# Fitting a helical minibinder to a charged β-sheet

An exposed β-sheet poses a chemical problem for a binder: nonpolar patches lie among charged groups, and covering one may strip water from the other. The target here was a YceI family protein from a Xanthomonadales bacterium, whose site mixed aromatic, acidic and basic side chains on strands and neighbouring loops. All structures were predicted, and every change in binding came from a model's assessment of them, not from measurement.

Target sequence: MGNRHWQILAGSVLALALTGTATAADHRVSEEDSTLAFSGKVDGEAFDGQFHRFYGQIRFDADDLAKTHFAIDIETGSVDTDSSERDEALATPEWFNSALFPAARFEAEGARVDGDGYRSDGQLTIRGRPRPVSLHYALSEDGSRLRGSARLNRIDWGLGGDDWADDEMVAHAVEVRVDVQLR

Starting binder, a 70-residue minibinder: MEELIKDFVELVQFFLEISEKYQKQLVILKNDPDAEEEYEIVLENFINFVTNQLPMIEELYQEIVEEMEQ

From the binder's first helix, Leu11 and Phe14 lay against target Tyr55, while Ile18, Lys21 and Tyr22 gathered around target Pro102. From its second helix, Phe49, Asn52 and Gln53 met target Asp73, and Met56, Leu60 and Glu63 reached target Arg28.

Each candidate carried substitutions in the binder and was compared with the parent sequence, meaning the best design up to that point.

## 1. F14I+L43M

Predicted affinity decreased sharply with F14I+L43M. Binder Phe14 had rested on target Arg53, Phe54, Tyr55 and Asp73, and binder Leu43 on target His5. The candidate could not be placed reliably, so its contacts were unknown. Losing a broad, flat ring was a plausible cause, although L43M could have contributed.

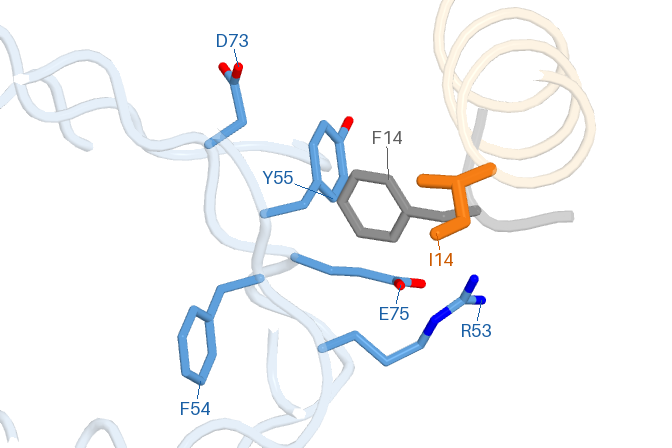
F14I beside target Arg53, Phe54, Tyr55 and Asp73, with the old side chain gray, the new one orange and target residues blue. Only one of the repeated predictions is pictured each time, with dashes for its possible hydrogen bonds; the text counts only contacts that most of the models share.

## 2. F14W+Y22R

The F14W+Y22R candidate was far inferior by the score, and its binding mode was uncertain. Tryptophan kept position 14 aromatic but added bulk, while arginine replaced the binder ring that had lain against target Pro102. Either crowding on the strands or loss of that ring might have been responsible.

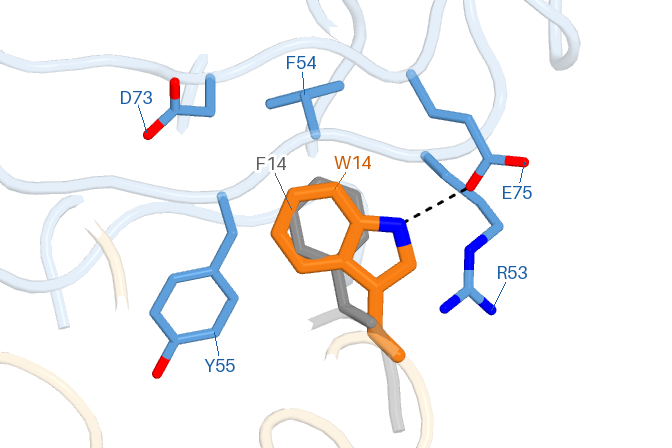
F14W near target Arg53, Phe54, Tyr55 and Asp73.

## 3. N45T+N52R

With N45T+N52R, predicted affinity decreased. Binder position 45 only grazed the target before and after. Binder Asn52 had hydrogen-bonded to target Asp73, whereas the arginine bonded to target Gln57 and lay against Ala71 and Arg105. The lost bond and the neighbouring positive charges suggested an explanation, though N52R was not tested alone.

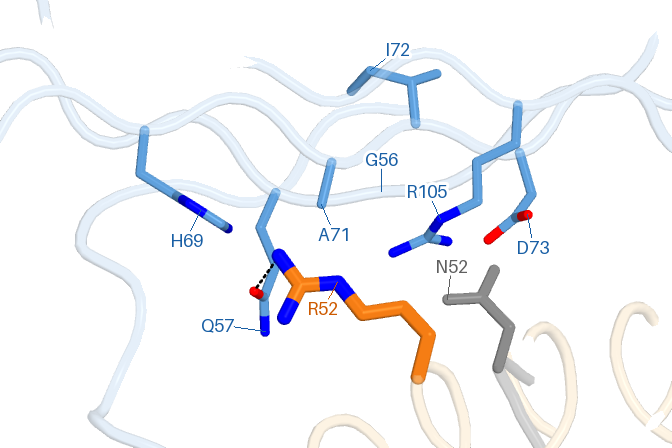
N52R among target Gln57, Ala71, Asp73 and Arg105.

## 4. E40Q+F49K

E40Q+F49K caused a large decrease in predicted affinity and left no dependable model of the complex. In the parent sequence, Glu40 hydrogen-bonded to target His5 and Phe49 covered target Asp73. Lysine might seem a natural partner for aspartate, but a flexible, charged chain may have been a poor replacement for the ring. The effects of the two substitutions could not be separated.

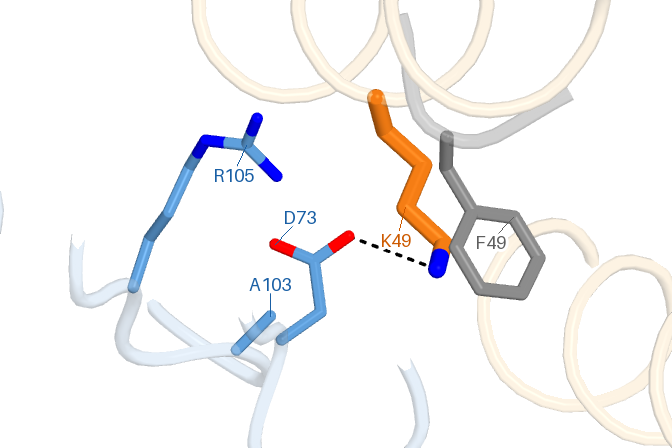
F49K near target Asp73, Ala103 and Arg105.

## 5. D7E+T51Y

Predicted affinity increased with D7E+T51Y. Binder Asp7 had sat near target Glu32, a like charge. Glutamate, longer by a methylene, formed salt bridges with target Arg28 and Arg183, apparently exchanging repulsion for attraction. Binder Tyr51 rested against target Leu16, which threonine had only brushed, and binder Gln53 gained a hydrogen bond to the backbone of target Tyr55. Neither substitution was isolated, and both entered the parent sequence.

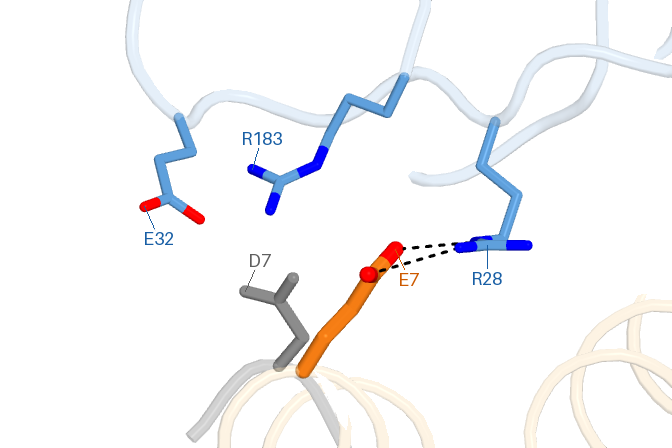
D7E with target Arg28, Glu32 and Arg183.

## 6. F14P+L60Q

By the score, F14P+L60Q was greatly inferior, and no trustworthy placement emerged. Proline removed the binder's Phe14 ring from the strands and, lacking a backbone NH, probably disturbed the first helix. Binder Leu60 had made only marginal contact with target Arg28, so proline was the likelier cause.

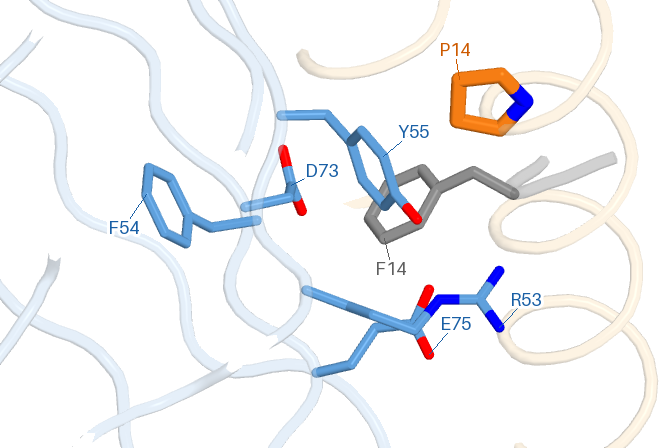
F14P facing target Arg53, Phe54, Tyr55 and Asp73.

## 7. E17N+E59R

E17N+E59R left predicted affinity about the same, and the parent sequence was retained. Binder Asn17 lost the salt bridge that glutamate had made with target Arg53. At binder position 59, arginine hydrogen-bonded to target Gln57 just as glutamate had. The bridge therefore seemed dispensable, unless other changes, such as binder Ile18 reaching target Ala103, offset its loss.

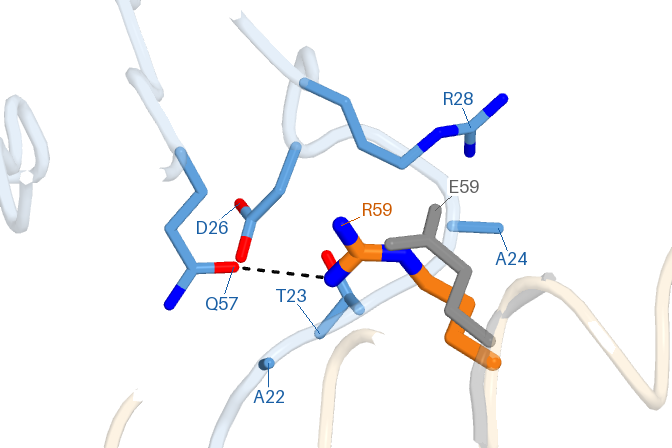
E59R near target Asp26, Arg28 and Gln57, with the old binder laid onto the new pose.

## 8. F49I

On its own, F49I decreased predicted affinity steeply. The isoleucine still touched target Asp73 and also reached Ala103, but binder Gln53 lost its backbone hydrogen bond to target Tyr55, and binder Met56 lost contact with the same residue. Hydrophobicity alone was evidently insufficient. The flat ring may have seated the second helix in a way that neither a branched chain nor the earlier lysine could.

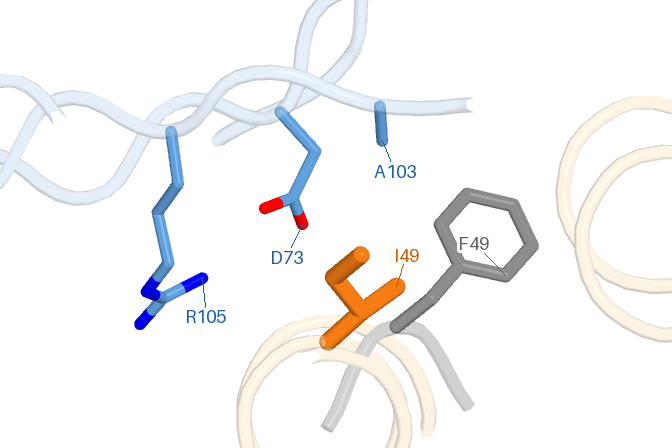
F49I beside target Asp73, Ala103 and Arg105.

## 9. N48K

The single substitution N48K was superior by the score and was carried forward. Binder Asn48 had made a backbone hydrogen bond with target Arg105, whereas lysine lay against that residue. Binder Glu59 meanwhile lost its bond to target Gln57. Charge would not have suggested this result, since lysine and arginine are both positive. Possibly lysine's methylenes supplied packing while its amino group stayed in water.

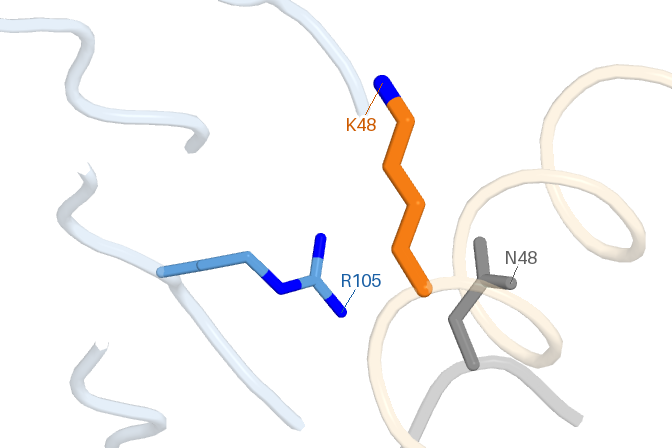
N48K alongside target Arg105.

## 10. K21R

Predicted affinity was essentially unchanged by K21R, which was not adopted. Like the binder's lysine, arginine formed a salt bridge with target Glu75 and lay against Pro102. Either long, basic side chain appeared able to do both jobs.

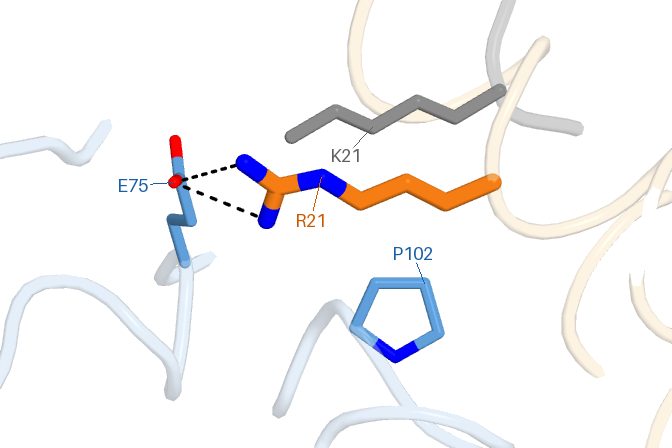
K21R with target Glu75 and Pro102.

## 11. K48D+N52H

K48D+N52H proved inferior by the score. The short binder Asp48 scarcely reached target Arg105, despite their opposite charges. Binder His52 kept contact with target Ala71 but hydrogen-bonded to Arg105, where asparagine had bonded to Asp73. The result was consistent with a preference for length at 48 and a small amide at 52, without showing which mattered more.

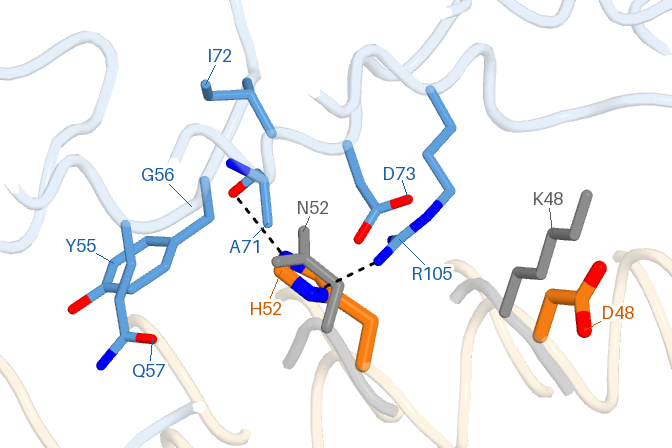
K48D and N52H near target Ala71, Asp73 and Arg105.

## 12. N52E

A large decrease in predicted affinity followed N52E. The glutamate gained a salt bridge with target Arg105 but came close to the target's acidic Asp73 and Glu107. The binder shifted, its Ile18 leaving target Pro102 and its Val42 leaving target Phe101. Repulsion probably outweighed the new bridge. As with arginine and histidine here, asparagine's hydrogen bond to Asp73 was lost.

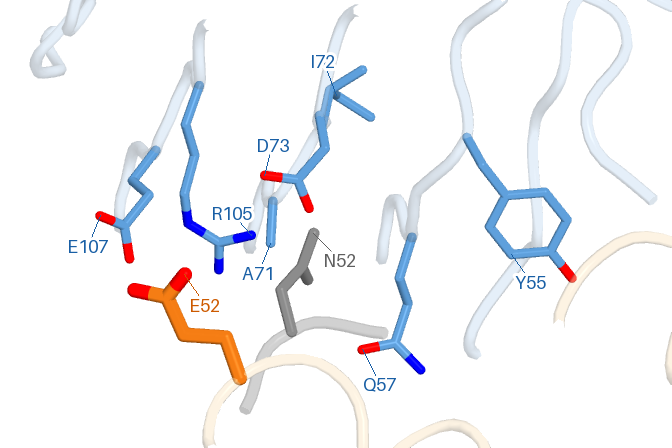
N52E among target Asp73, Arg105 and Glu107.

## 13. E7F+E63W

For E7F+E63W, predicted affinity decreased. Both binder glutamates had formed salt bridges with target Arg28. Binder Phe7 instead lay against target Arg28, Ser30, Tyr55 and Arg183, while binder Trp63 touched target Ala22. The binder also moved, and its Phe14 lost contact with target Phe54. Added aromatic surface apparently did not repay the combined loss of charge pairing.

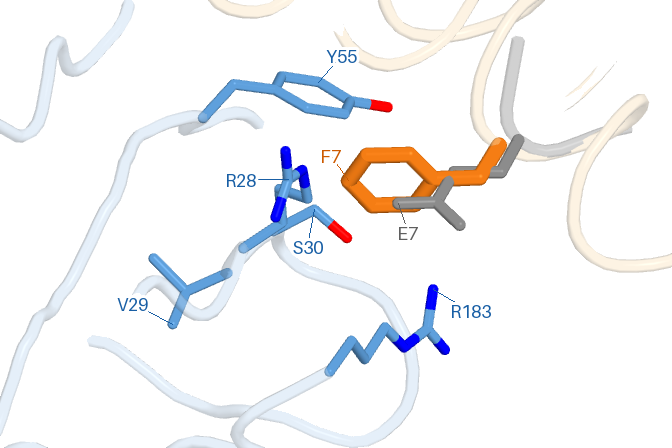
E7F against target Arg28, Ser30, Tyr55 and Arg183.

## 14. Y22K+E59Q

Y22K+E59Q ranked far inferior by the score, with no convincing bound arrangement. Binder Glu59 had only skimmed target Ala24, Asp26 and Arg28, and its position had already accepted arginine. Suspicion thus fell on removing binder Tyr22 from target Pro102, since aromatic rings pack well on proline, but Y22K was not isolated.

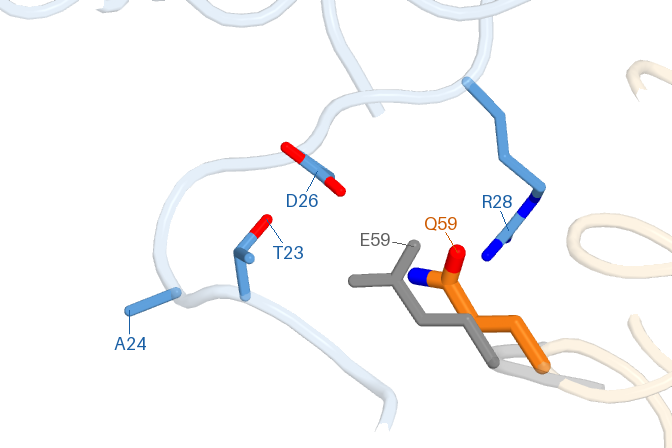
E59Q near target Ala24, Asp26 and Arg28.

## 15. E10D+F15Y

E10D+F15Y was level with the parent sequence by the score and did not replace it. Shortening the acid at binder position 10 left it still near target Glu32. Neither ring at binder position 15 touched the target consistently, so little had changed chemically at the interface.

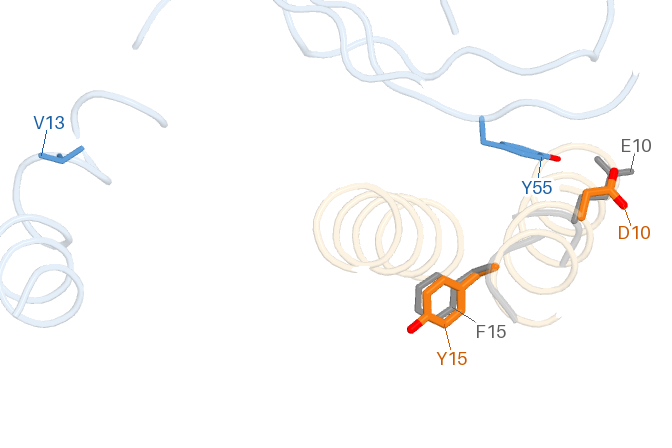
E10D and F15Y with target Val13 and Tyr55.

## 16. E17D+M56I

The pair E17D+M56I increased predicted affinity and was taken into the parent sequence. Binder Asp17 preserved the salt bridge to target Arg53. Binder Ile56 kept methionine's contacts with target Arg28, Gly56 and Gln57 but not Tyr55, and binder Glu59 regained its bond to Gln57 while nearing target Asp26. The contacts did not clearly explain the gain. Less flexible side chains may have lost less freedom on binding.

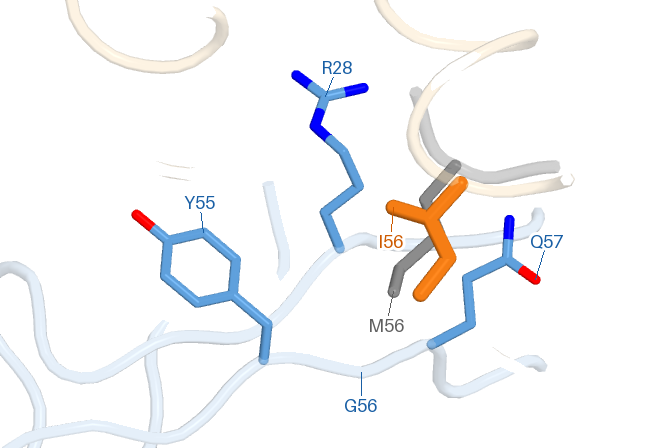
M56I over target Arg28, Tyr55, Gly56 and Gln57.

## 17. E38R+E59D

No appreciable change in predicted affinity came from E38R+E59D, so the parent sequence stood. Binder position 38 only brushed target Leu100 with either charge. Binder Asp59 remained near target Asp26 and lost the hydrogen bond to Gln57, suggesting that this bond contributed little.

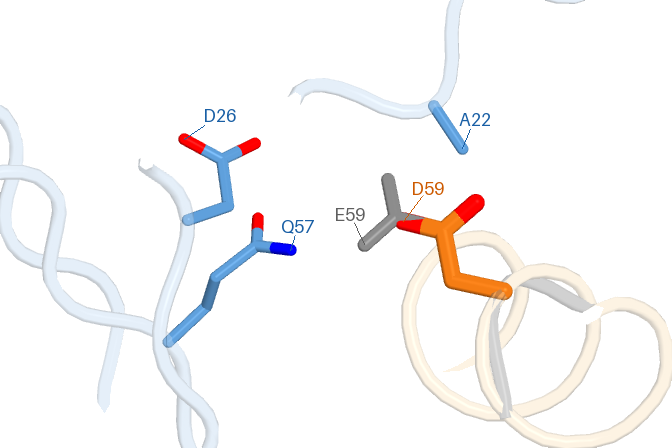
E59D near target Asp26 and Gln57.

## What this target wants from a binder

The best design was candidate 16, carrying D7E+E17D+N48K+T51Y+M56I. Its predicted affinity was far above that of the starting binder, and its interface was modelled with confidence.

Final sequence: MEELIKEFVELVQFFLDISEKYQKQLVILKNDPDAEEEYEIVLENFIKFVYNQLPIIEELYQEIVEEMEQ

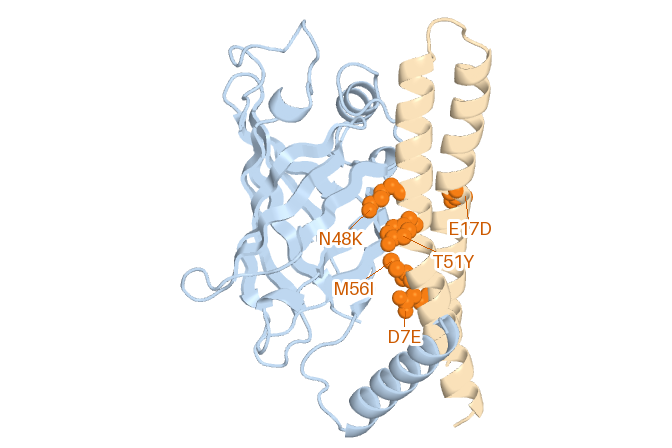
The whole final complex, with the target pale blue, the binder pale orange and side chains that differ from the start as orange spheres.

The predictions favored keeping the binder's aromatic contacts: Phe49 over target Asp73, Phe14 on the strand around target Tyr55, and Tyr22 against target Pro102. The evidence was most direct for Phe49, because positions 14 and 22 were changed only in pairs.

Around these rings, the predictions favored binder glutamates at 7 and 63 facing target Arg28, lysine or arginine at 21 facing target Glu75, and lysine at 48 along target Arg105. Asparagine was preferred at binder position 52, although its bond to target Asp73 was not evident in the final model, where binder Gln53 bonded to that residue. Binder Asp17, Tyr51 and Ile56 arrived in favorable pairs, with their individual contributions unresolved. Binder positions 38 and 59 appeared tolerant.

The predictions argued against replacing those rings, placing an acid at binder position 52 near target Asp73 and Glu107, or trading both acids beside target Arg28 for aromatic bulk. A new salt bridge was no guarantee of higher predicted affinity when like charges stood close by.